Nanobody mutations against a DUF5615 domain-containing protein

The target is a DUF5615 domain-containing protein from Halobacteriales, possibly one domain of it: MRIIVDENVSDAVVNAVRAAGHELELVRDAYGTGTDDTEIESRAGEDARAVLTHDDDFLGLDAPHAPVLFMPDDSPSVARVASAINRMEDNGIDLTDGEFFVPDGWA
The binder is a nanobody, the first baseline, numbered sequentially along its chain: QVQLVESGGGLVQAGDSLRLSCAASGRDISTYEMGWFRQAPGKERERVASISSDGGSTDYADSVKGRFTISRDNAKRTLYLQMNTLKPEDTAVYYCAARDDYYKLYWGQGTQVTVSS

No binding was measured for this document; every structure and every effect described here is a computed prediction.

What happens if Ser50Trp in CDR2 and Leu105Glu in CDR3 are made together? In the baseline, binder Ser50 lies against target Trp106, while Leu105 pairs backbone to backbone with target Glu99 and rests on Glu99 and Phe101. The pair is computed to be unfavorable, and the baseline stays. The model does not place either new side chain reliably. One likely problem is that Glu105 brings a negative charge close to the target's own Glu99.

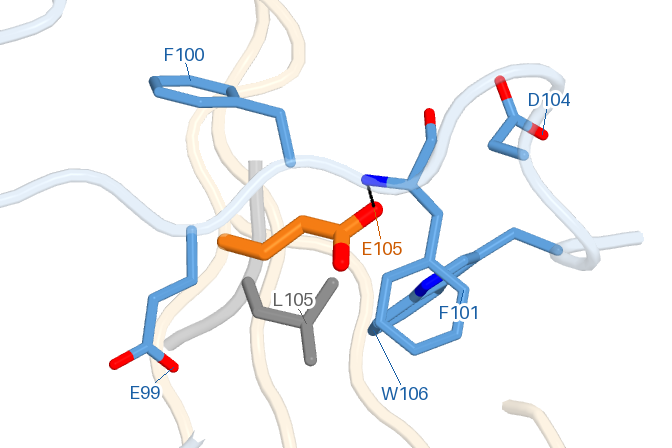
Leu105Glu beside target Glu99, Phe101 and Trp106, with the old side chain in gray, the new one in orange and the target's residues in blue. Only one of the repeated predictions is pictured each time, with dashes for its possible hydrogen bonds; the text counts only contacts that most of the models share.

Can Leu105 become aromatic while its CDR3 neighbor Asp101 is trimmed away? This trial combines Asp101Gly with Leu105Phe. Asp101 touches the target through its backbone, which hydrogen-bonds to target Arg87; Leu105 has the contacts already described. The predicted effect is negative, so neither mutation is kept. The new contacts are too uncertain to read, but Phe is bulkier than Leu and may not fit the space beside Glu99 and Phe101.

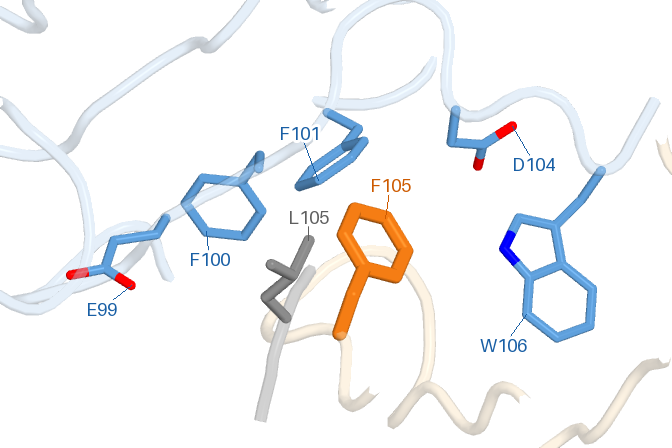
Leu105Phe, drawn with target Glu99, Phe101 and Trp106.

What if Leu105Phe is paired with Arg99Gly instead? Binder Arg99, in CDR3, uses its side chain to hydrogen-bond to the backbone of target Phe101, and it also lies along Asp104 and Trp106. This pair too is computed to be unfavorable, leaving the baseline as it was. No dependable contacts are modelled for the new residues. Glycine has no side chain with which to replace what Arg99 was doing, which probably contributes.

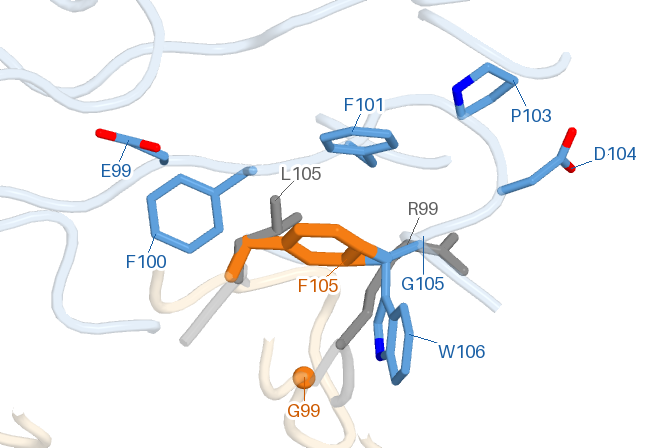
Arg99Gly and Leu105Phe, drawn with target Phe101, Asp104 and Trp106.

Would a greasy residue at 99 and a large ring at 105 do the job? The mutations are Arg99Val and Leu105Trp, replacing the hydrogen-bonding Arg99 and the Leu105 that sits on Glu99 and Phe101. For this combination the predicted effect is negative, and the baseline is unchanged. The model is again unsure where the new side chains go. Trp is much larger than Leu, so crowding at 105 is a reasonable suspicion, though the trial cannot separate the two changes.

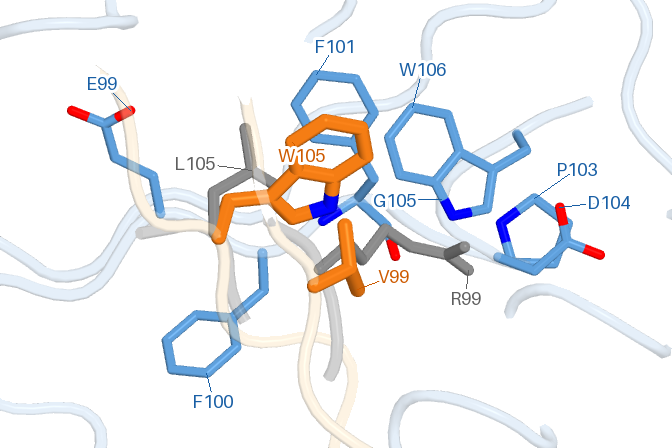
Arg99Val and Leu105Trp, drawn with target Glu99, Phe101 and Trp106.

How much depends on the ring of Tyr103? This trial makes Tyr103Leu in CDR3 along with Ser50Asp in CDR2. Tyr103 nestles among target Ala84, Met88, Phe100, Val102 and Pro103 and pairs with Phe101 through its backbone; Ser50 lies against Trp106. Together the mutations are computed to be unfavorable, and both are dropped. The new contacts are not clearly resolved. Leu is oily but lacks the aromatic ring, which may matter in so broad a pocket.

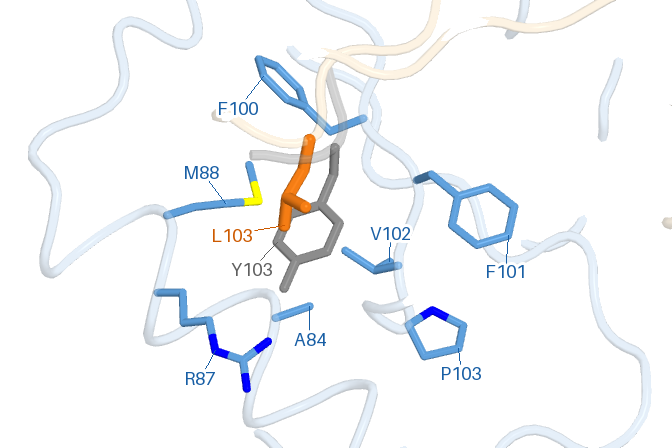
Tyr103Leu, drawn with target Ala84, Met88, Phe100 and Val102.

What if both 99 and 105 take branched, greasy side chains? The mutations are Arg99Ile and Leu105Val. Arg99 gives its hydrogen bond to the Phe101 backbone and touches Asp104 and Trp106; Leu105 pairs with Glu99 and covers Glu99 and Phe101. The predicted effect is positive, and large, so both mutations enter the baseline. Ile99 now sits against Gly105 and Trp106. Val105 keeps the backbone pairing and touches Phe101 and Trp106, while Tyr103 gains a hydrogen bond to Arg87. Nonpolar side chains plausibly suit Trp106 better than a charged one, but the credit belongs to the pair.

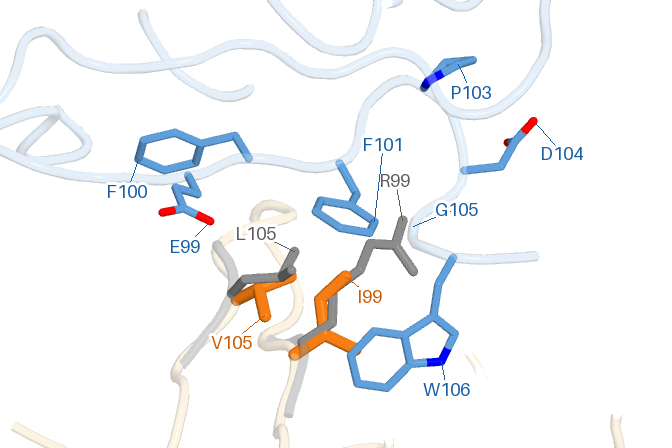
Arg99Ile and Leu105Val, drawn with target Phe101, Gly105 and Trp106.

Can more aliphatic bulk help elsewhere in CDR3? Here Ala97Leu joins Tyr103Ile. Ala97 touches Trp106, and Tyr103 fills its pocket while hydrogen-bonding to Arg87. This is computed to be strongly unfavorable, and the baseline holds. Leu97 adds contact with Phe101, and Ile103 keeps the backbone pairing, but the hydrogen bond to Arg87 disappears. Glu33 and Tyr102 also lose hydrogen bonds, to Trp106 and Asn91. The lost polar contacts probably outweigh the added greasy ones.

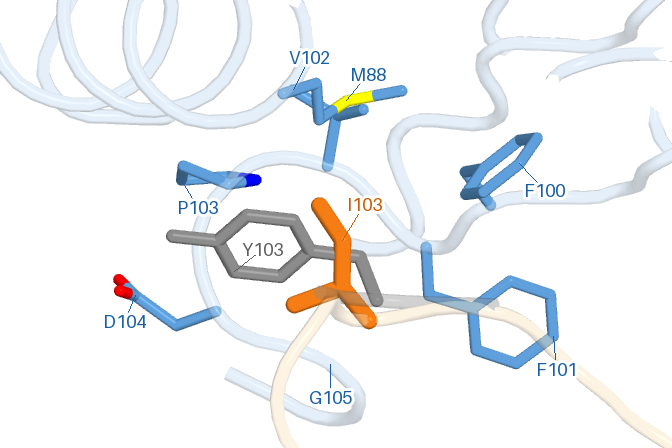
Tyr103Ile, drawn with target Met88, Phe100, Phe101 and Val102.

What do the two neighboring tyrosines contribute? The mutations are Tyr102Ser and Tyr103Arg. Tyr102 leans on target Arg87, Asn91 and Ile93 and hydrogen-bonds to Asn91; Tyr103 has the pocket contacts and the bond to Arg87. The predicted effect is negative by a wide margin, so both tyrosines remain. The replacements have no settled placement in the model. Arg103 would bring a positive charge toward target Arg87, a likely source of repulsion.

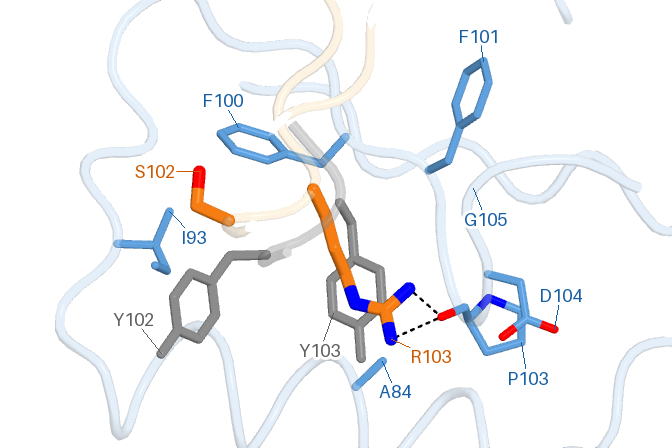
Tyr102Ser and Tyr103Arg, drawn with target Ala84, Ile93 and Phe100.

Is another aromatic ring enough at 103? Tyr103His is tried with Ser50Gly. Ser50 now only grazes Trp106, whereas Tyr103 still fills the pocket and bonds to Arg87. The combination is computed to be far less favorable than the baseline, which is retained. Neither new residue is placed with confidence. His is smaller and more polar than Tyr, so it may fill this mostly greasy pocket less well.

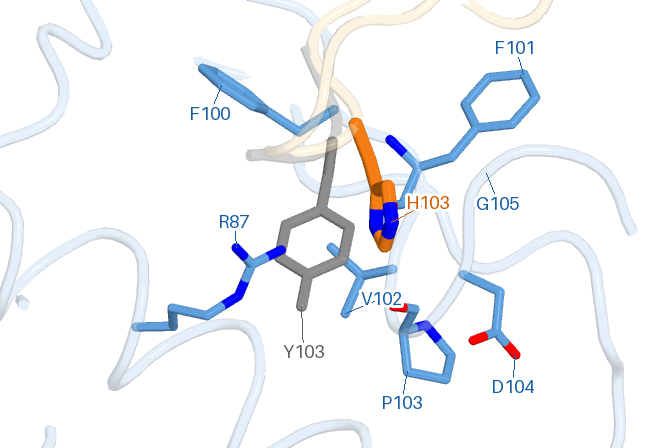
Tyr103His, drawn with target Arg87, Phe100, Phe101 and Val102.

What can be done opposite Trp106? This trial makes Met34Tyr in CDR1 and Ser50Val in CDR2; both old residues have only marginal contact with Trp106. The pair is computed to be favorable, a plain gain, and Tyr34 and Val50 join the baseline. Val50 now rests firmly on Trp106, while Tyr34 has no more contact than Met34 had. Some contacts are lost, including Glu33's hydrogen bond to Trp106. A nonpolar Val against a large aromatic ring is a sensible partial explanation, but Tyr34's share is unknown.

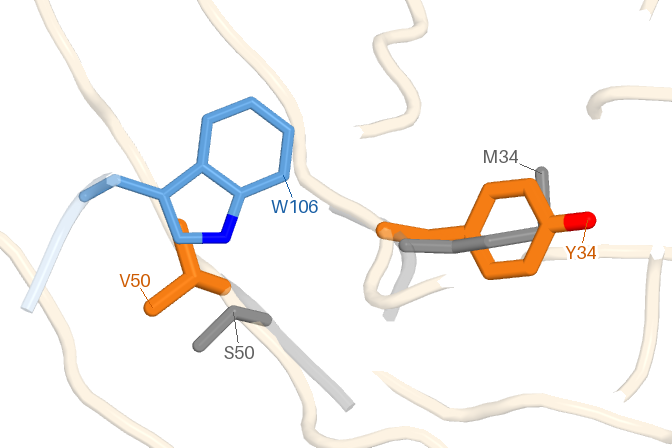
Met34Tyr and Ser50Val, drawn with target Trp106.

Does 99 tolerate a more polar residue? Ile99Thr is combined with Asp101Tyr. Ile99 touches Gly105 and Trp106, and Asp101 offers its backbone to Arg87. The predicted effect is strongly negative, and the baseline stands. Thr99 keeps Trp106 but not Gly105, and Tyr101 keeps the backbone hydrogen bond. The larger change is at Tyr103, which loses Ala84, Met88 and its hydrogen bond to Arg87. That displacement probably explains much of the drop.

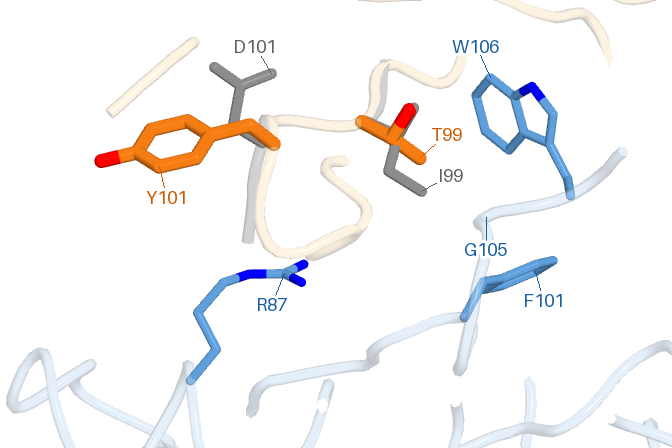
Ile99Thr and Asp101Tyr, drawn with target Arg87, Gly105 and Trp106.

Does the Asp101 side chain itself matter? Asp101Gln is made with Ser53Gly in CDR2. Ser53 has no steady contact with the target, and Asp101 uses only its backbone, toward Arg87. The predicted effect is essentially neutral, and the baseline is kept. Gln101 makes the same backbone hydrogen bond, which fits the idea that the side chain here has little to do.

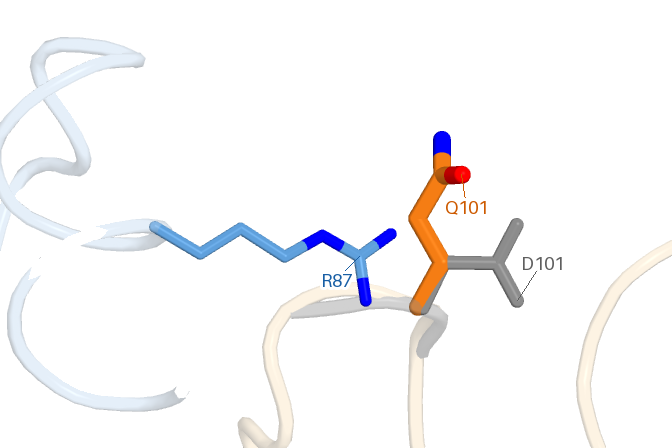
Asp101Gln, drawn with target Arg87.

And if Asp101Gln comes with Ile29Leu in CDR1? Ile29 has no steady contact with the target; Asp101 again bonds to Arg87 through its backbone. The pair is computed to be neither favorable nor unfavorable to any real degree, so it is not adopted. This time Gln101 loses its steady contact, while Tyr103 gains some with Phe101. The contacts do not say whether these two shifts offset each other.

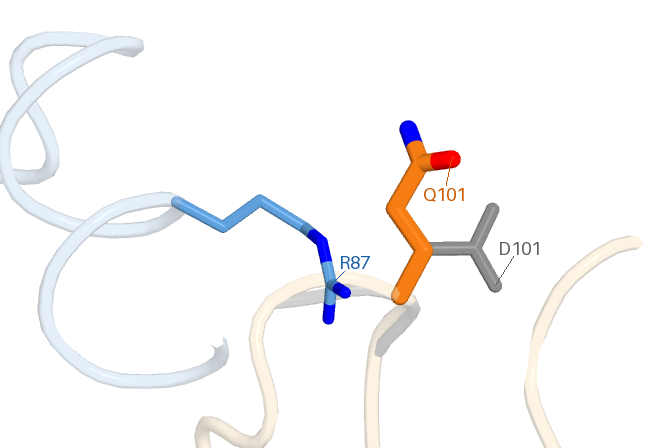
Asp101Gln in the second pairing, drawn with target Arg87.

What does the hydroxyl of Tyr103 add? Tyr103Phe removes it and keeps the ring, while Tyr34Met restores the starting residue in CDR1. Tyr34 only skims Trp106; Tyr103 has its pocket and its hydrogen bond to Arg87. The predicted effect is negative, and the baseline remains. Phe103 keeps all the pocket contacts and the backbone pairing, but not the bond to Arg87. That loss is a likely cause, though Tyr34Met may contribute.

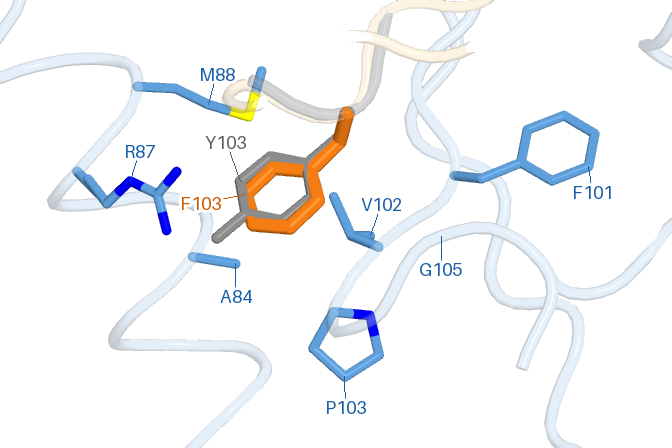
Tyr103Phe, drawn with target Arg87, Met88, Phe101 and Val102.

Does Tyr103Phe fare differently beside Tyr34Asn? The old contacts are the same: a light touch on Trp106 from Tyr34, and the pocket plus Arg87 from Tyr103. This version is also computed to be unfavorable, and neither mutation is carried forward. Phe103 even gains contact with Arg87 and Phe101, yet the hydrogen bond is gone. Its absence is the loss both Phe103 trials share, but Tyr34 was altered in both as well.

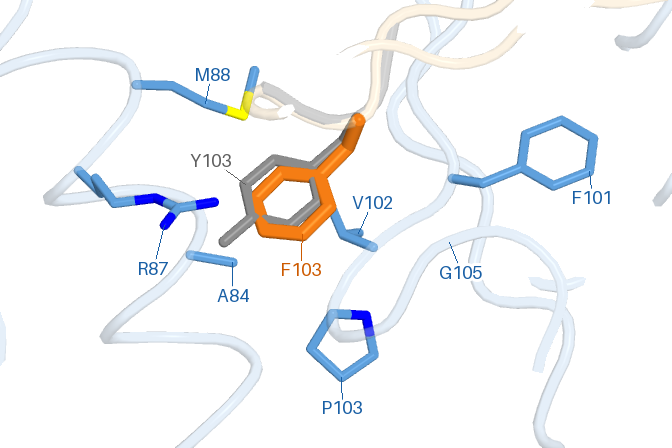
Tyr103Phe in the second pairing, drawn with target Arg87, Met88, Phe101 and Val102.

Can 105 return to Leu if Glu33 in CDR1 becomes Pro? Glu33 rests on Trp106; Val105 pairs with Glu99 and touches Phe101 and Trp106. For Glu33Pro with Val105Leu the predicted effect is negative, and large, so the baseline is unchanged. Pro33 still reaches Trp106, and Leu105 adds contact with Glu99. However, Ala97 loses Trp106, Ile99 loses Gly105, and Tyr103 loses its hydrogen bond to Arg87. The larger Leu may disturb its neighbors, but Pro33 could equally be responsible.

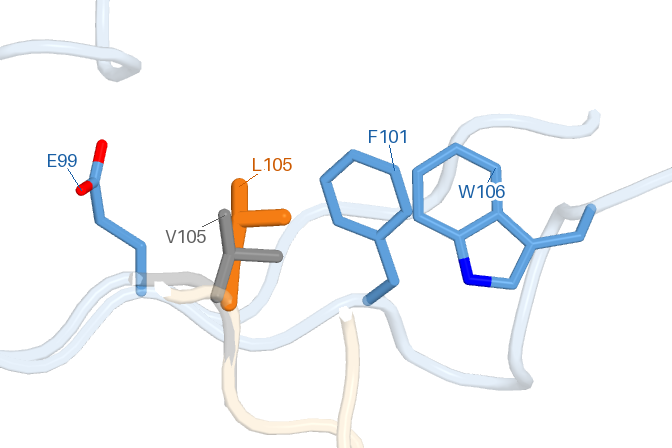
Val105Leu, drawn with target Glu99, Phe101 and Trp106.

The overall best design is therefore the start plus Met34Tyr, Ser50Val, Arg99Ile and Leu105Val. It is predicted to be far better than the start, with moderate confidence in its modelled interface: QVQLVESGGGLVQAGDSLRLSCAASGRDISTYEYGWFRQAPGKERERVAVISSDGGSTDYADSVKGRFTISRDNAKRTLYLQMNTLKPEDTAVYYCAAIDDYYKVYWGQGTQVTVSS

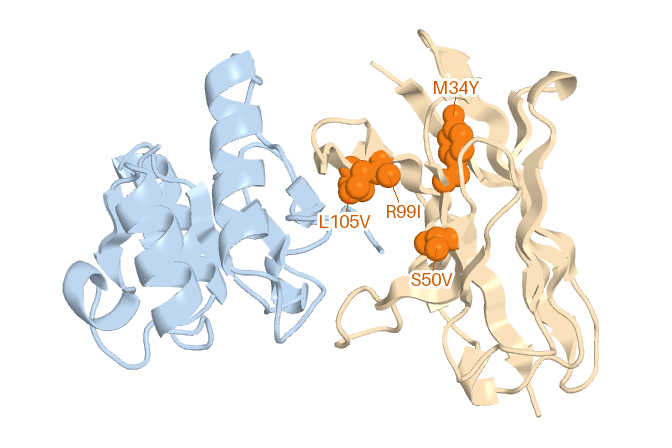
The whole final complex, with the target in pale blue, the binder in pale orange and the side chains that differ from the start as orange spheres.

What does this target want from a binder? The predictions favor Tyr at 103 most consistently: its ring fills the pocket around Ala84, Met88, Phe100, Val102 and Pro103, and its hydroxyl can reach Arg87. Leu, Ile, Arg, His and Phe all fared worse there, always alongside another mutation. Tyr102 appears useful against Arg87, Asn91 and Ile93, though it was tested only once, with Tyr103 changed too.

Around Trp106, the predictions favor compact nonpolar side chains: Val at 50 and Ile at 99, with Val at 105 also covering Phe101 and pairing with Glu99. These gains came in pairs, so no single residue has proven credit. At 105, Glu, Phe and Trp all appeared in losing pairs, which advises against negative charge or large rings there. At 101 the backbone seems to matter more than the side chain, since Gln changed little. The safest reading is to keep Tyr103, give Trp106 modest greasy partners, and avoid changes that pull Tyr103 away from Arg87.